Biochemist: What is the target, and where does the binder sit?

Structural biologist: It is a bacterial protein containing a Fic-like C-terminal domain, possibly only part of the full chain. A nanobody is modelled against a site made mostly of helices and loops. All structures and binding effects here come from computed interfaces, not measurements.

Biochemist: Here are the sequences, numbered sequentially rather than by an antibody scheme.

Target: MNTGQVTGEIKKLVQVCISELSRKELQSKLKLKHRDNFTDKYLKPALEAGFIEMTIPEKPRSSKQKYRLTIKGKSILEVIVYNKFMKEVVK

Starting nanobody: QVQLQESGGGLVQAGGSLRLSCAASGSTDSNNNVTWYRQAPGKQREWVATMLPFGRKFYASSVEGRFTLSRDNAKNTVYLQMNSLKPEDTAVYYCNLDQDLEEYWGQGTQVTVSS

Predicted structure:
């Protein structure tokens, strides 16, 4: 998959979402202070594009809600890391 | 903060085996991205192998088939099994951990392969 169609925000979110994590945990790992910015630029776009998914999709507002990478999300993470690594090796 | 400790280096004869460990402590997650590098005296640091967060592995052509990565998430430790060692594998081996968009390095462990 070509990462040229993925925003920088989604790339960052995918790289920190390497386990099942709450909204607060994801936001904290990205060091973002504003919930609306995190939700609008990171969380919602990644959900809509199918890179991450809810663990409790039937209860979207659950206080126990967590997020994890989909198969598509894991694939894009691999491409991101591979490209970063190849850039370093070619130097 | 994350601290990395490499271990398992030593002196071994050509054809022998060693298992290096990279143990992570501090604020660590499982499934982080771990890379092994090595550096011989007077040479530039060389990539050896990388383990991606969900277990996919890549190896430098010079070590493929001889070196194997594995992970024990309960111990937050990544292993590099080095078989069929050659004198040209002699180097200080470093592990690098990429977690939460930050890089961490260990102090290195010496591997010496005698003929």

Each candidate is compared with the working design, the best so far. If I leave Pro53Met off the panel, do I miss a better binder?

Structural biologist: No, predicted binding declines. In CDR2, methionine lies against the target's Ile18 and Leu77, just as proline does. The longer side chain finds no new partner, and small gains elsewhere don't explain the decline. Pro53 stays.

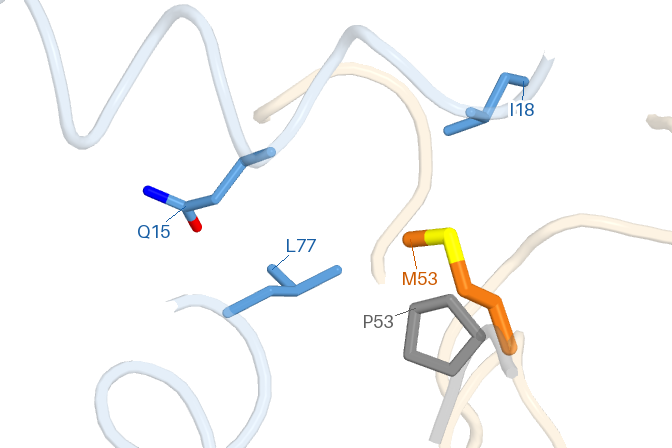
Pro53Met beside Gln15, Ile18 and Leu77, with the old side chain gray, the new one orange and target residues blue. Dashes in these pictures mark polar contacts in a single prediction; the text goes by what most predictions agree on, which may be fewer bonds.

Biochemist: Good or bad for binding: Ser30Gly?

Structural biologist: Good, by the prediction, so it enters the working design. Neither residue keeps in touch with the target from this CDR1 position. Elsewhere, the binder's Tyr37, Trp47 and Phe58 gain contact with the target's Phe85, Met86 and Val81, respectively, while Phe58 leaves Tyr82. Glycine's flexibility may let the nanobody settle differently.

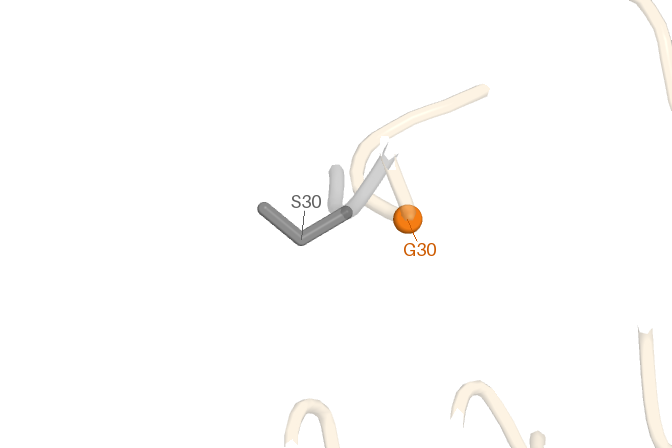
Ser30Gly, with the old binder laid onto the new pose and no target residue near enough to draw.

Biochemist: Does Asp100Glu do anything to binding at all?

Structural biologist: Yes, it greatly weakens predicted binding, so Asp100 stays. This CDR3 aspartate rests against the target's Lys29 and forms a salt bridge with it. Glutamate keeps the charge, yet the complex cannot be placed reliably. Perhaps the extra methylene spoils the geometry.

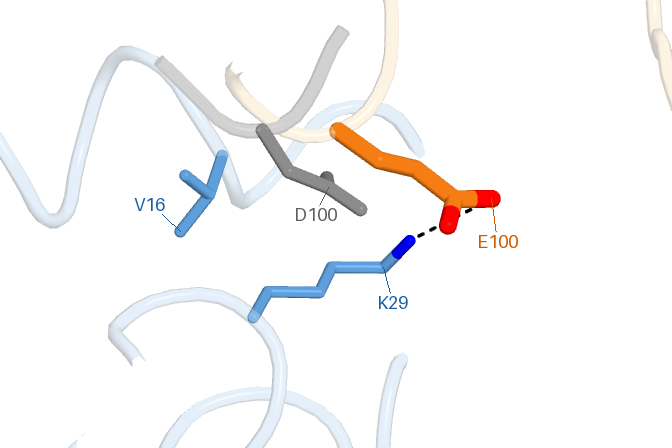
Asp100Glu with the target's Val16 and Lys29.

Biochemist: Categorise Asp98Tyr: affinity-enhancing, affinity-reducing or affinity-neutral.

Structural biologist: Affinity-enhancing in the model, and we carry it forward. In the working design, Asp98 in CDR3 has no lasting partner. Tyrosine hydrogen-bonds to the target's Gln15 and lies against Lys84 and Phe85. A ring with a polar tip plausibly suits this mixed surface, although the binder's Tyr37 and Trp47 lose touch with Phe85.

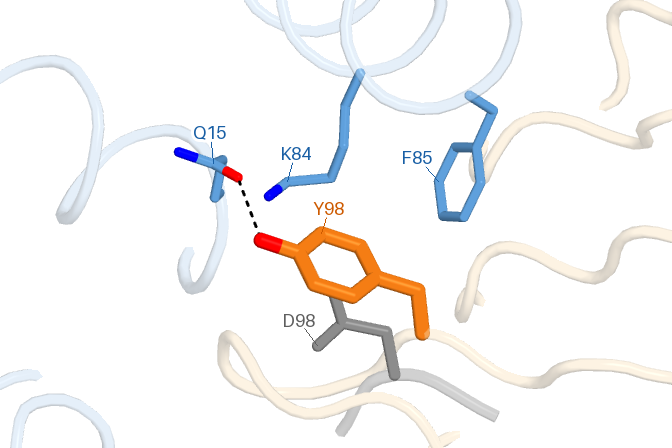
Asp98Tyr with the target's Gln15, Lys84 and Phe85.

Biochemist: Would skipping Asp29Glu + Leu52Phe + Phe54Gly + Leu101Gly cost me a better binder?

Structural biologist: No, predicted binding falls sharply, and we keep none of them. Beforehand, Asp29 only grazes the target, but Leu52 meets its Glu78 and Val81, Phe54 covers Ile18, Leu69 and Lys74, and Leu101 covers Lys12, Gln15 and Val16. Afterwards, no dependable pose emerges. Losing large hydrophobic side chains could contribute, but no single replacement can be blamed.

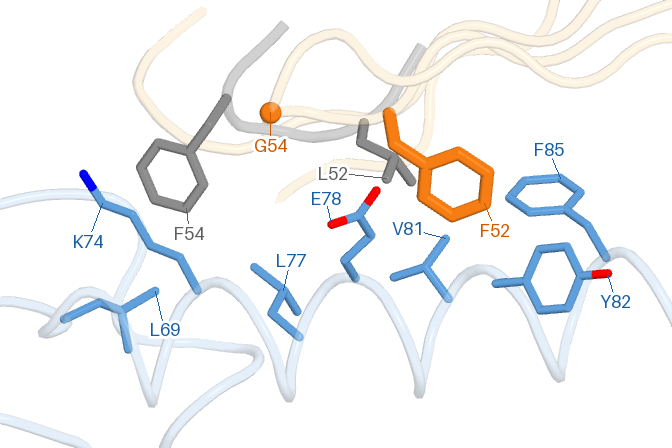
Leu52Phe and Phe54Gly with target residues including Leu69, Lys74, Glu78 and Val81.

Biochemist: Is Arg56Gly good or bad for binding?

Structural biologist: Very bad, the model says, so Arg56 stays. From CDR2, arginine lies along the target's Glu78 and pairs with its charge, whereas glycine hardly reaches it. The binder's Tyr98 also loses Gln15 and Lys84, and new contacts around Phe85 don't compensate. I infer that the salt bridge helps hold the whole nanobody in position.

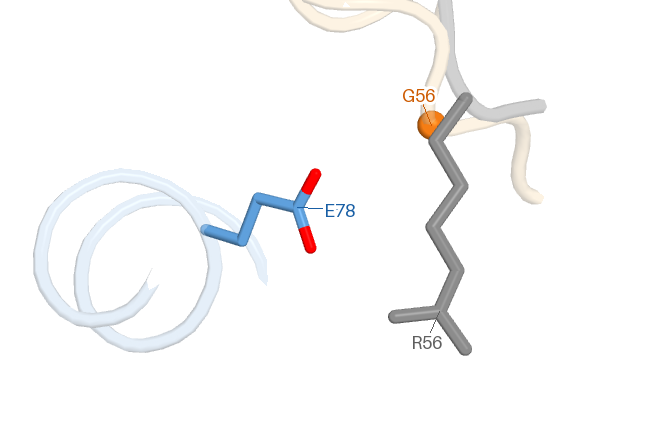
Arg56Gly with the target's Glu78.

Biochemist: Does Leu52Tyr have any effect on binding?

Structural biologist: Yes, predicted binding is much weaker, and we keep leucine. It fits against the target's Glu78 and Val81, while tyrosine leaves the pose uncertain. An aromatic ring may be too bulky here, which would also fit the earlier candidate containing Leu52Phe.

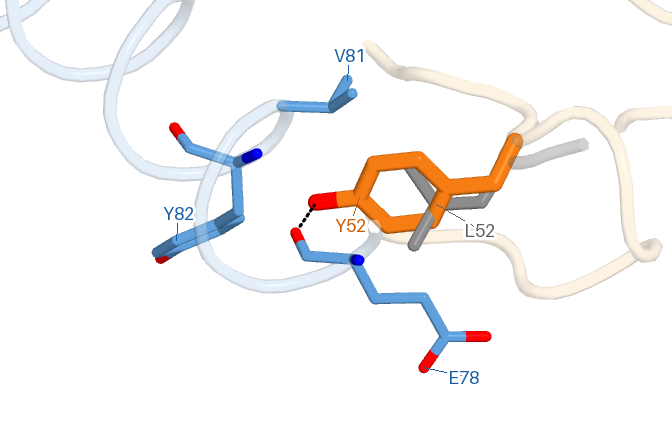
Leu52Tyr with the target's Glu78, Val81 and Tyr82.

Biochemist: How would you categorise Leu52Gly + Phe54Val + Asn96Leu + Leu101Val for affinity?

Structural biologist: Strongly affinity-reducing, as predicted, so we set it aside. Gly52 loses the target's Val81. Val54 keeps Lys74 and gains a backbone hydrogen bond with Glu78, but gives up Ile18 and Leu69. Leu96 firms up contact with Phe85, while Val101 retains only Gln15. The pose shifts, breaking the binder's salt bridges from Arg56 to Glu78 and from Glu102 to Lys31. The smaller side chains may together leave too little support.

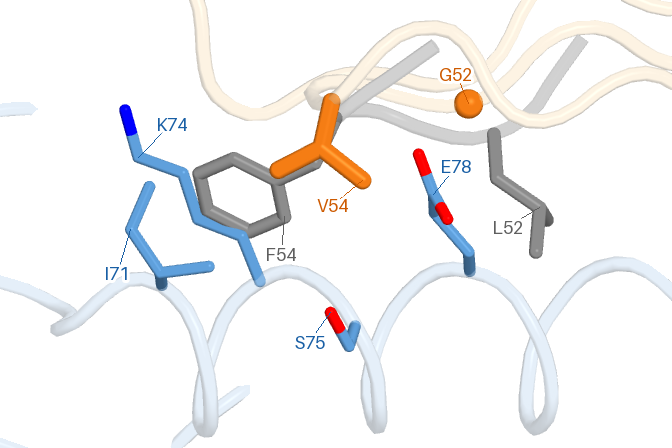
Phe54Val and Leu52Gly near the target's Ile71, Lys74, Ser75 and Glu78, with the old binder laid onto the new pose.

Biochemist: If I leave Pro53Ser off the panel, do I miss a better binder?

Structural biologist: Yes, predicted binding is far better, and it joins the working design. Serine touches the target's Ile18 as proline does. In CDR3, Asn96 gains contact with Phe85 and Glu103 with Lys84, though other contacts go, including Glu102's salt bridge. The local contacts don't explain so large a gain. Since methionine fares worse than proline, the benefit may need both a freer backbone and a small side chain.

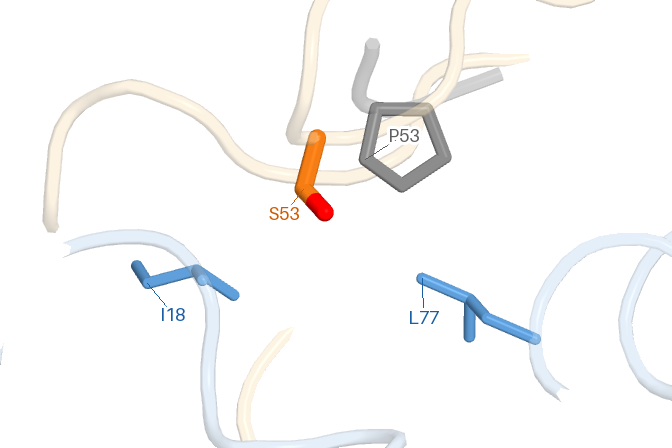
Pro53Ser with the target's Ile18 and Leu77.

Biochemist: Good or bad for binding: Glu103Asp?

Structural biologist: Bad, according to the prediction, so Glu103 stays. Glutamate lies against the target's Lys84 and Phe85 and forms a salt bridge with the lysine. The shorter aspartate keeps that bridge but loses the packing and sits near the target's Glu88, where like charges probably repel. The binder's Asn96 also loses Phe85.

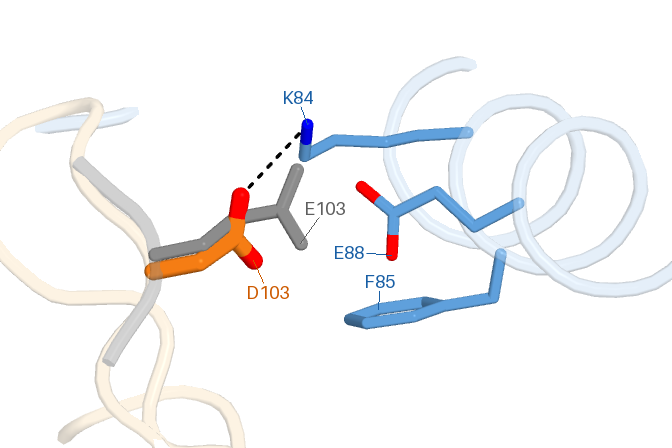
Glu103Asp with the target's Lys84, Phe85 and Glu88.

Biochemist: Does Asn33Ile + Leu52Ile + Phe54Tyr + Lys57Leu do anything to binding?

Structural biologist: Yes, it strengthens predicted binding, and all four enter the working design. Where Asn33 in CDR1 only brushes the target, isoleucine nestles against its hydrophobic Ile18, Val81 and Phe85. Ile52 keeps Val81 but leaves Glu78. Tyr54 retains Lys74 and Leu77, adding Ile18 and a hydrogen bond to Glu78. Position 57 has no consistent partner either way. The binder's Asn31 also gains a hydrogen bond to Ser19, while its Asp29 and Ser53 leave Ile18. The new packing and polar bonds look helpful, but the credit belongs to the set.

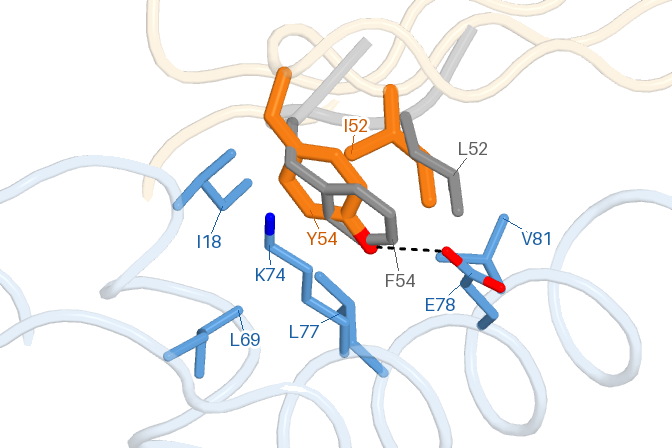
Phe54Tyr and Leu52Ile with target residues including Ile18, Lys74, Leu77, Glu78 and Val81.

Biochemist: Categorise Leu101Ala: enhancing, reducing or neutral for affinity.

Structural biologist: Affinity-reducing in the model, so leucine stays. From CDR3 it covers the target's Lys12, Gln15 and Val16, and alanine holds on to none of them. The methyl group is probably too short to reach that patch.

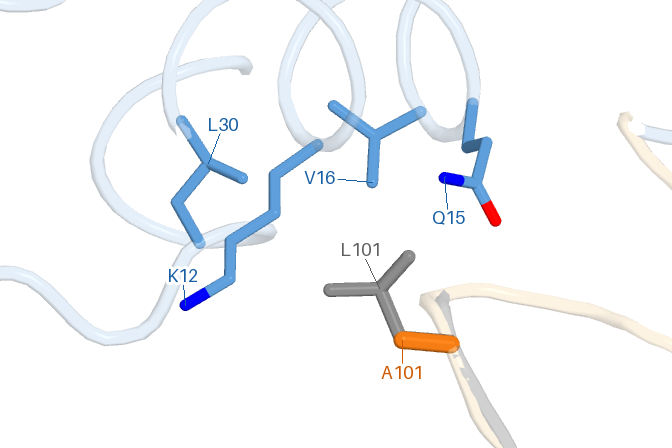
Leu101Ala with the target's Lys12, Gln15, Val16 and Leu30.

Biochemist: Would skipping Ile52Leu + Tyr54Phe + Tyr98Asp + Asp100Pro cost me a better binder?

Structural biologist: No, expected binding drops steeply, and the working design stands. Leu52 adds the target's Leu77 and Glu78, but Phe54 loses Ile18 and the hydrogen bond to Glu78. Asp98 trades tyrosine's hydrogen bond and packing for a salt bridge with Lys84. Pro100 meets Gln15 and Val16, giving up the bridge to Lys29. The binder's Ile33 also loses Ile18 and Val81. These losses probably add up, though their shares can't be separated.

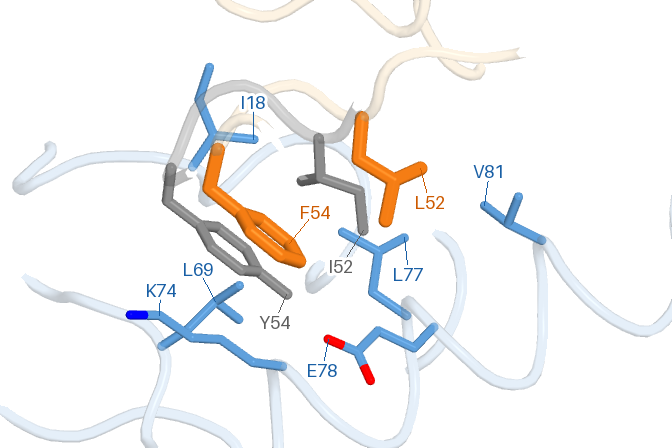
Tyr54Phe and Ile52Leu with target residues including Ile18, Lys74, Leu77, Glu78 and Val81.

Biochemist: Is Gln99Glu good or bad for binding?

Structural biologist: Neither: predicted binding is about the same, so Gln99 stays. Neither side chain at this CDR3 position engages the target consistently, which presumably leaves the new charge little to act on. The binder's Ile52 picks up the target's Leu77 without a clear benefit.

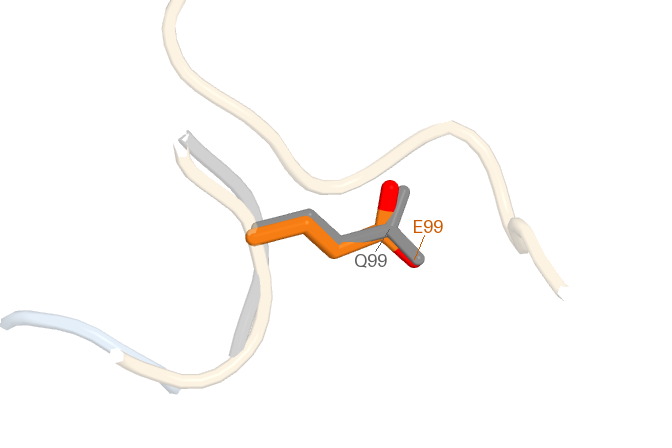
Gln99Glu, with no target residue near enough to draw.

Biochemist: Does Tyr98Lys change binding at all?

Structural biologist: Yes, it weakens it greatly in the prediction, and we keep tyrosine. Lysine still hydrogen-bonds to the target's Gln15 but no longer lies against Lys84 and Phe85. The binder's Tyr37 also loses its hydrogen bond to the Phe85 backbone. As aspartate also falls short of tyrosine, I infer that the ring's packing matters.

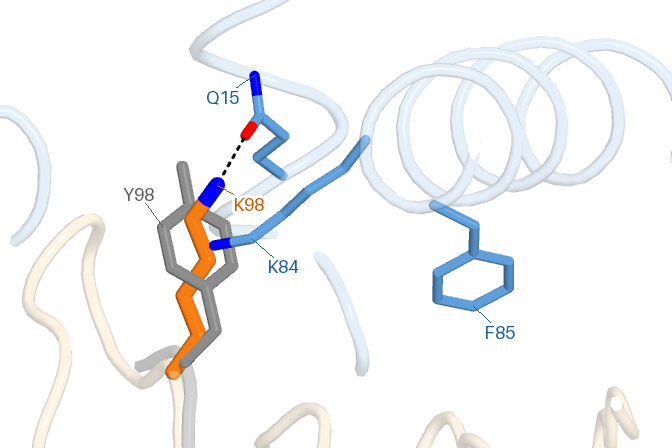
Tyr98Lys with the target's Gln15, Lys84 and Phe85.

Biochemist: And how would you categorise Leu101Glu for affinity?

Structural biologist: Affinity-reducing, as computed, so leucine remains. Glutamate might in principle pair with the target's Lys12, but it only skims that residue and loses leucine's contacts with Gln15 and Val16. Together with alanine, this suggests that the patch needs hydrophobic bulk.

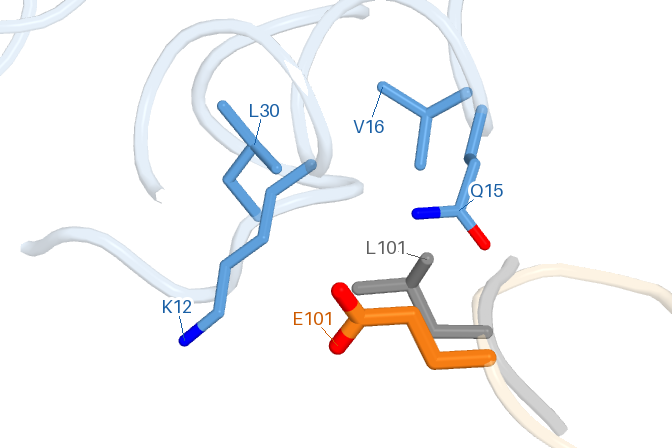
Leu101Glu with the target's Lys12, Gln15, Val16 and Leu30.

Biochemist: Which design comes out best overall?

Structural biologist: The one carrying Ser30Gly + Asn33Ile + Leu52Ile + Pro53Ser + Phe54Tyr + Lys57Leu + Asp98Tyr. It is predicted to bind far better than the start, with a confidently modelled interface.

Final nanobody: QVQLQESGGGLVQAGGSLRLSCAASGSTDGNNIVTWYRQAPGKQREWVATMISYGRLFYASSVEGRFTLSRDNAKNTVYLQMNSLKPEDTAVYYCNLYQDLEEYWGQGTQVTVSS

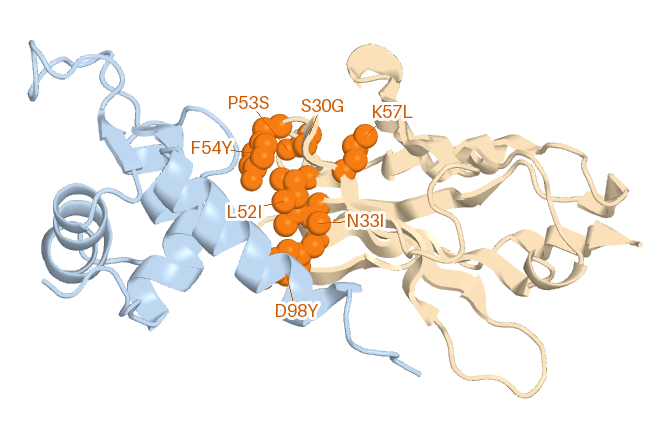
The whole final complex, with the target pale blue, the binder pale orange and side chains that differ from the start as orange spheres.

Biochemist: So what does this target want from a binder?

Structural biologist: The predictions favor hydrophobic packing held in place by well-positioned charges. On the binder, that means aromatic Tyr98 against the target's Lys84 and Phe85, and bulky, nonpolar Leu101 against Lys12, Gln15 and Val16. Arg56 pairs with the target's Glu78 and Asp100 with Lys29, while position 103 prefers glutamate's reach toward Phe85.

Around the target's Ile18, Leu77 and Val81, they favor aliphatic side chains at binder positions 33 and 52 and tyrosine at 54, though that evidence comes from a combined change. Serine at 53 and glycine at 30 seem to help indirectly.

They argue against an aromatic ring at 52, methionine at 53, glycine at 56, a charge in place of Tyr98, and a small or acidic residue at 101. Even exchanging aspartate and glutamate is unfavorable at 100 and 103, where length appears to matter as well as charge.